The starting design was an 81-residue minibinder that laid its second and third helices across a largely nonpolar patch of its target, a bacterial carboxymuconolactone decarboxylase-like domain-containing protein. Every structure here was predicted, and every binding outcome was inferred from those models rather than measured.

Target sequence: MSDTPDVAYLPDIYLGIRDRYPQVADALDGLGRAGEQAGPLDEREQRLTTLGIAVGALAKGAVRSNVRKALGVGCTAEEIRHVAVLAITTAGFPSAVAAMGWIDDVLAEEA

Starting binder: SEDTISDGEYNALLAEAYKAIDKKIARALKKAEKSGTEKDKAIAAFWQFQKQQLTRLIGVFKNEPGDVAKIVRLFIPWVRA

Predicted starting complex, target first:
């Protein structure tokens, strides 16, 4: 009981927000699309950039989601792994190694 | 199971990691003090940053010691190289 409540509750609460508040979810999705259109970065540059941000945040779910999105726009496994290598000096070796593991897990699942 | 780590093993692994990074920091700081160069100061800051990020990882994943241990086992030889 004591060793799972905080982590288990947080994902369920956040997942429930999209179902319970679909208008808020739609607005958030709209904001995301606006951000993607706001400047000169192309689709590949955006996916690798957002992957790097997720790595720096130590956000396992966001890293996994952004790896799938990067693959979906034609980024290679080599490019995706390189993002984690860049994190060694920018987010630390522990964060980079954690992200390399999450990246490899997704790449294996998508193969 | 092989994926499970006891509290004693986990604490010993973390202690080994902090011993390794603290030794690295101490060497880098001593070299920076002796040389006075901005390059050596930046190298010392780099290793101090690595320690901060190890501590952050341990805190973020405090309820997942097995996952932390996998990362720490890679960290130690990397620091020592």
């Amino acid at each position: 009981m004591s060793d799972t409540p905080d982590v288990a509750y947080l994902p369920d609460i956040y997942l429930g927000i999209r179902d319970r508040y679909p208008q808020v979810a739609d607005a958030l999705d709209g904001l995301g699309r606006a951000g993607e259109q706001a400047g000169p970065l192309d689709e590949r540059e955006q996916r690798l950039t957002t992957l790097g941000i997720a790595v720096g945040a130590l956000a396992k779910g966001a890293v996994r989601s952004n790896v799938r999105k990067a693959l979906g726009v034609g980024c290679t496994a080599e490019e995706i792994r390189h993002v984690a290598v860049l994190a060694i000096t920018t987010a630390g070796f522990p964060s980079a190694v954690a992200a390399m593991g999450w990246i490899d897990d997704v790449l294996a699942e998508e193969a | 199971s092989e994926d499970t780590i006891s509290d004693g093993e986990y604490n010993a692994l973390l202690a080994e990691a902090y011993k390794a990074i603290d030794k690295k920091i101490a060497r880098a700081l001593k070299k920076a003090e002796k040389s006075g160069t901005e390059k050596d100061k930046a190298i010392a800051a780099f290793w101090q940053f690595q320690k901060q990020q190890l501590t952050r990882l341990i805190g973020v994943f405090k309820n997942e010691p097995g996952d932390v241990a996998k990362i720490v086992r890679l960290f130690i030889p990397w620091v020592r190289a």

On binder helix 2, F46, F49 and Q53 lined the target's T89 to G92 stretch, while L54, L57, V60 and F61 together covered target P94, L58 and W102. Binder Q50 hydrogen-bonded to the target backbone at I88 and F93, as R56 did at G56. From helix 3, I71, L74, F75 and W78 met the target surface formed by F93, P94, V97 and A98. Each variant was compared with the parent sequence, meaning the best design up to that point.

Q50L was predicted to be strongly deleterious. Leucine cannot make glutamine's hydrogen bonds to the backbone of target I88 and F93, and the binder no longer had a reliable placement. Those bonds probably anchored helix 2.

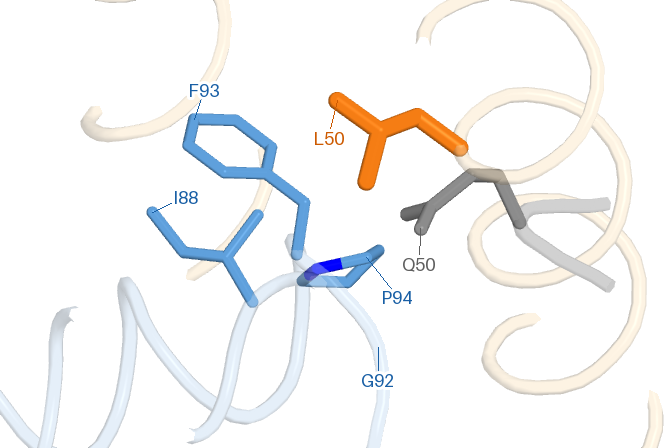
Q50L beside target I88, G92, F93 and P94, with the old side chain gray, the new one orange and target residues blue. In every panel, a dashed line is a polar contact in that particular model; the text goes by what most predictions agree on, which may be fewer bonds.

Q53I+F61H also had a strongly deleterious predicted effect. In the parent sequence, Q53 lay against target A91 and G92, and F61 against L58 and W102. With a branched isoleucine and a more polar ring in their places, no convincing complex emerged, and either change could have been responsible.

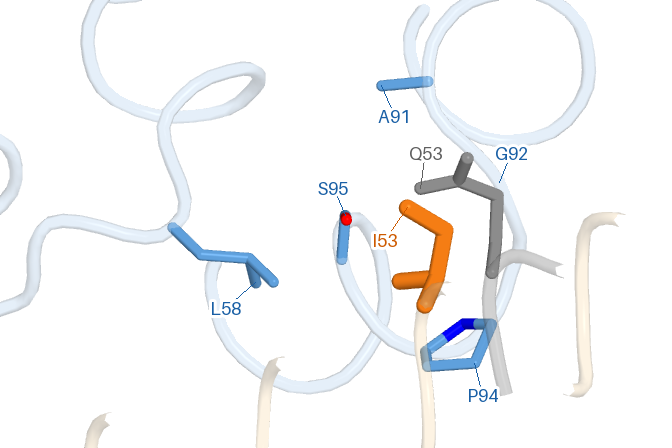
Q53I with target L58, A91, G92, P94 and S95.

For Q50V+V60A, the prediction was again strongly deleterious. Valine removed the hydrogen-bonding amide, alanine shortened a side chain touching target L58, and the binder's position became uncertain. Given Q50L, losing the amide may have been enough.

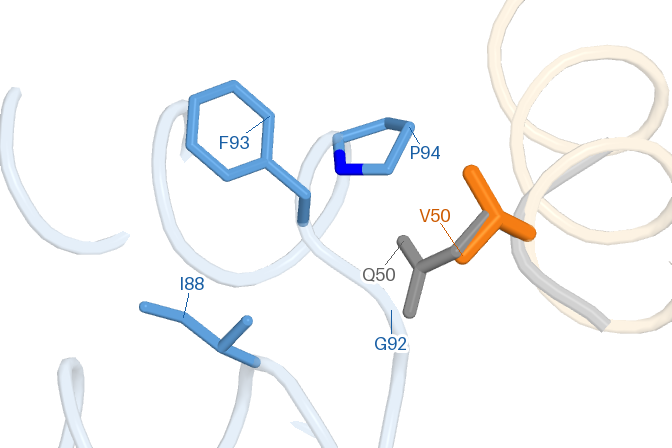
Q50V near target I88, G92, F93 and P94, with the variant overlaid on the parent's pose.

E33K was predicted to be neutral and was not kept. This helix 1 position made no lasting contact with the target with either charge, which probably explains its tolerance.

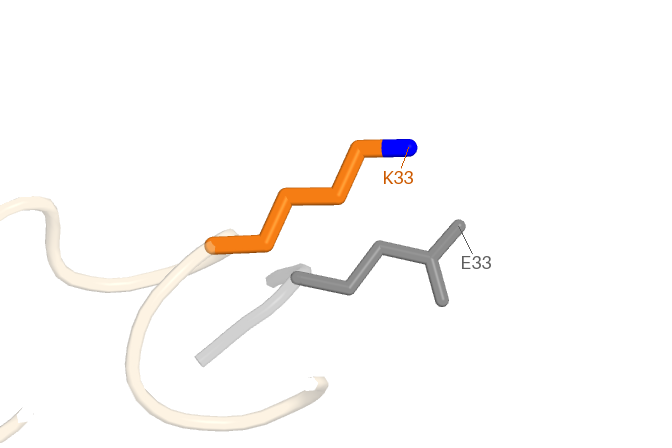
E33K, with no target residue near enough to draw.

E33K+Q53G was predicted to be highly deleterious. No dependable pose remained, and since E33K alone was neutral, Q53G was the likely cause. Glycine removed the side chain resting on target A91 and G92, and its flexibility may also have loosened helix 2.

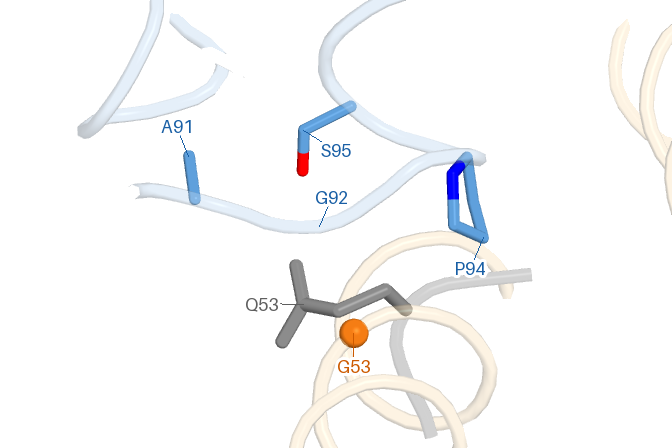
Q53G with target A91, G92, P94 and S95.

L74I+P77A was predicted to be beneficial and became the parent sequence. On helix 3, L74 had touched target V97, whereas I74 also reached F93. Meanwhile, binder V60 lost contact with target L58, and F75 with F93. Position 77 made no regular contact before or after, but alanine suits a helix better than proline. Packing, helix stability or both could have helped.

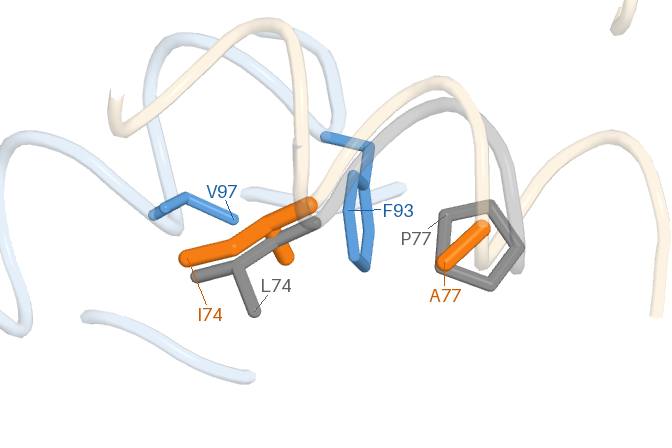
L74I+P77A with target F93 and V97.

E2D came out neutral in the prediction, leaving the parent sequence unchanged. It shortened an acidic side chain in a binder loop that did not consistently touch the target in either form.

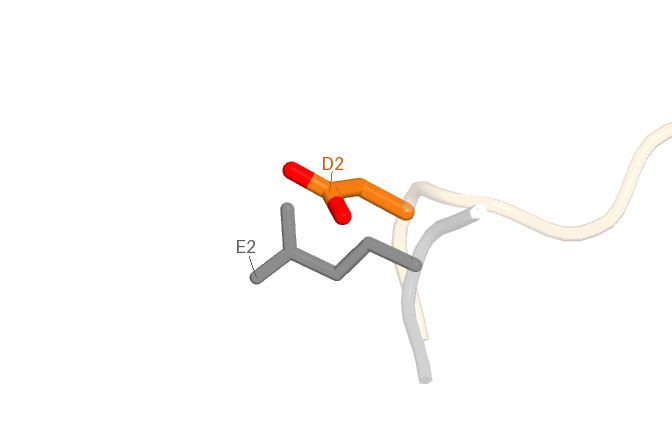
E2D, with no target residue within drawing range.

The pair E2D+L57F was predicted to be beneficial, and both changes were carried forward. On helix 2, F57 kept leucine's contacts with target L58 and P94 and extended to A98, while binder V60 regained L58. Because E2D alone was neutral, the gain likely came from the larger ring filling this nonpolar space more completely.

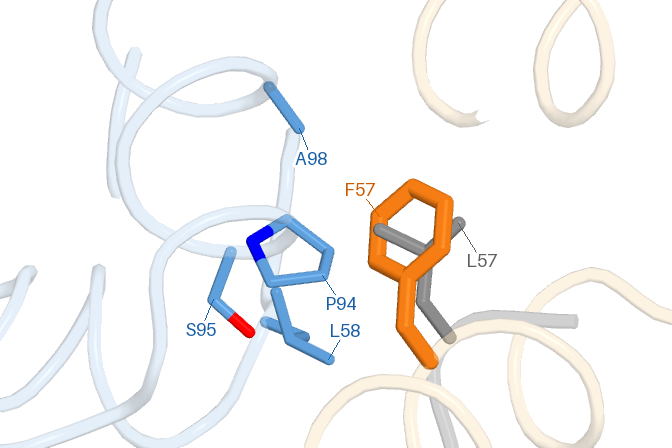
L57F among target L58, P94, S95 and A98.

Q50V+Q53W was predicted to be severely deleterious. It removed the amide bonded to target I88 and F93 and introduced a bulky ring beside A91 and G92, leaving no trustworthy pose. Every replacement of Q50 had fared similarly, so tryptophan's own effect remained unclear.

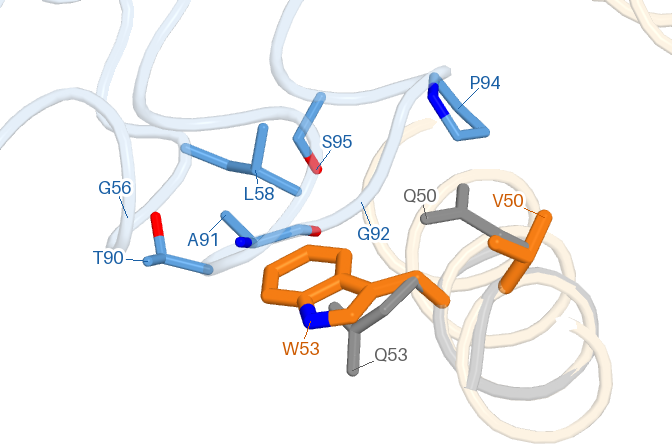
Q50V+Q53W overlaid on the parent's pose, with target G56, L58, T90, A91, G92, P94 and S95.

The reversion I74L was predicted to be neutral, so I74 stayed. Leucine only grazed target F93 and V97, where isoleucine had packed, yet this made little difference. That hints that P77A mattered in the earlier gain, although it was never tried alone and the parent sequence had since changed.

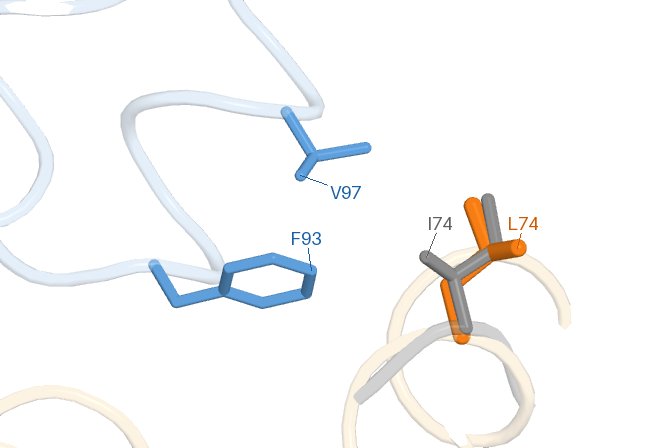
I74L beside target F93 and V97.

A strongly deleterious effect was predicted for F49L+W78L. F49 had rested on target T90 and A91, but L49 merely brushed T89 and T90. L78 still met target F93, which gained contacts from binder F46 and Q50 and lost that from I74. The smaller side chains may have seated the binder less well, though their effects could not be separated.

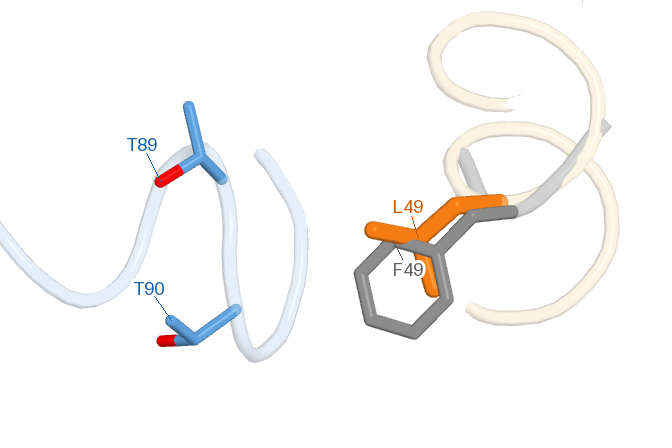
F49L near target T89 and T90, with the old binder overlaid on the new pose.

F49H+L54H was likewise predicted to be strongly deleterious. H49 traded packing against target T90 and A91 for a hydrogen bond to the T90 backbone, and H54 scarcely reached P94, which leucine had covered. Binder F57 picked up target S95, while R56 lost its packing against L58. The new bond apparently could not repay the lost nonpolar contact.

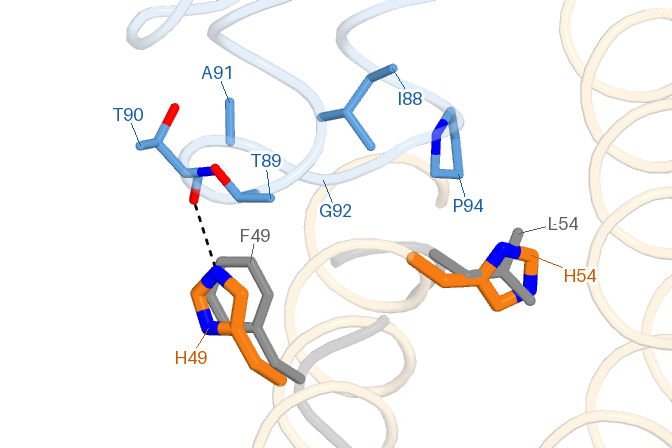
F49H+L54H with target I88 through G92 and P94.

D67F was predicted to be beneficial and joined the parent sequence. Aspartate at this helix 3 position had made no persistent contact, whereas phenylalanine lay against target A98 and W102. Binder F46 also regained target T89. The ring probably helped by extending the interface over hydrophobic surface that a short, charged side chain was ill suited to cover.

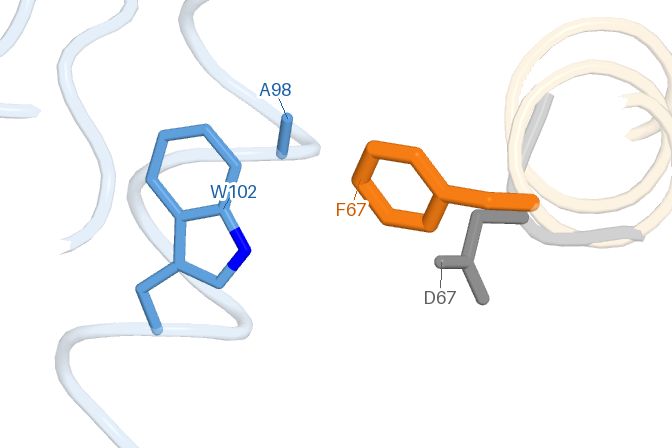
D67F beside target A98 and W102.

On its own, F49T was predicted to be deleterious. Threonine did not maintain the ring's contacts with target T90 and A91, and binder Q50 stopped packing against G92. This single change isolated position 49, suggesting that it needed phenylalanine's reach and broad face, consistent with the leucine and histidine variants.

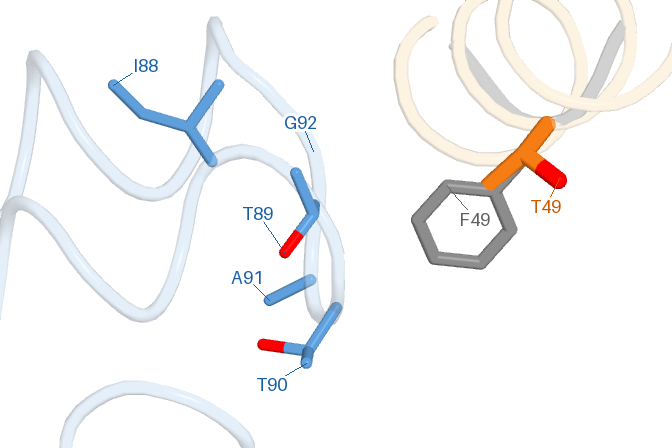
F49T with target I88 through G92.

The predicted effect of R56F+W78I was deleterious. F56 still touched target L58 but could not make arginine's hydrogen bond to the G56 backbone. I78 stayed on target F93, now joined by binder F46, W47 and Q50, while I74 left F93 and F67 left A98. The cost could reflect the missing bond, the smaller side chain at 78, or both.

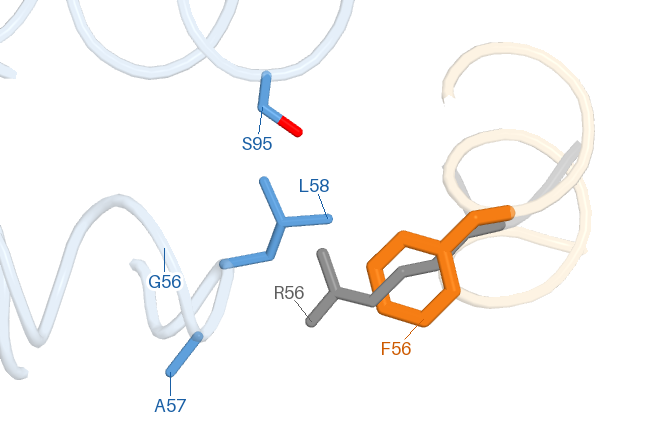
R56F with target G56, A57, L58 and S95.

Q53F+L54V was predicted to be deleterious too. F53 added target T90 to glutamine's contacts with A91 and G92, and V54 remained on P94. However, binder F49 lost T90 and A91, and F67 lost A98. The new ring may have displaced F49, although the shorter valine could also have contributed.

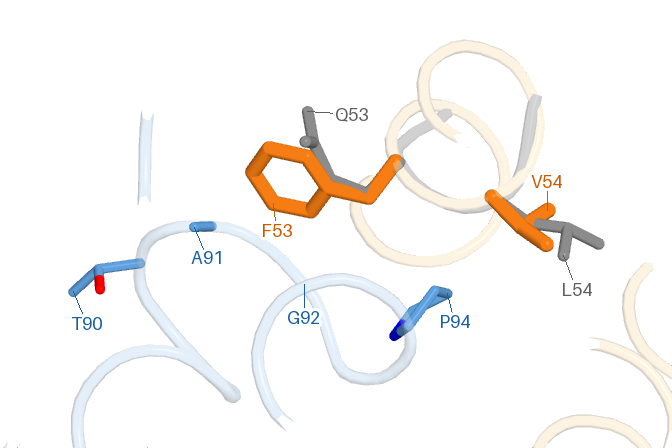
Q53F+L54V with target T90, A91, G92 and P94.

For F57A+F75L, the prediction was deleterious. Binder A57 only skimmed target L58 and P94 and no longer reached A98, while L75 on helix 3 kept P94 and added F93. A gap left at 57 would fit the earlier gain with phenylalanine, but F75L may have shared the blame.

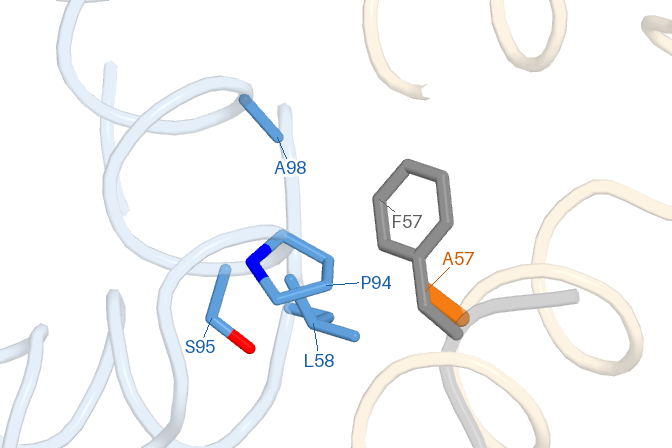
F57A among target L58, P94, S95 and A98.

The best design overall carried E2D+L57F+D67F+L74I+P77A. Together these changes were predicted to be strongly beneficial relative to the start, and the interface was modelled with confidence.

Final binder: SDDTISDGEYNALLAEAYKAIDKKIARALKKAEKSGTEKDKAIAAFWQFQKQQLTRFIGVFKNEPGFVAKIVRIFIAWVRA

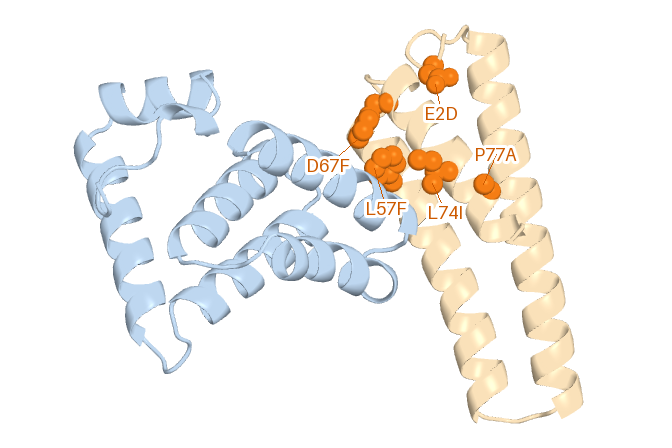
The final complex, with the target pale blue, the binder pale orange and side chains that differ from the start as orange spheres.

The predictions favored a broad hydrophobic face held by hydrogen bonds to the target backbone. On binder helix 2, that meant glutamine at 50 to bond with target I88 and F93, phenylalanine at 49 over T90 and A91, and phenylalanine at 57 across L58, P94 and A98. On helix 3, they favored phenylalanine at 67 against target A98 and W102, accepted isoleucine or leucine at 74, and possibly preferred alanine to proline at 77. Paired changes supported keeping binder Q53 and, less directly, L54, R56, F61 and W78. The predictions argued against replacing the Q50 amide with a nonpolar group, putting glycine at 53, and making the binder's contacting aromatic side chains smaller or more polar.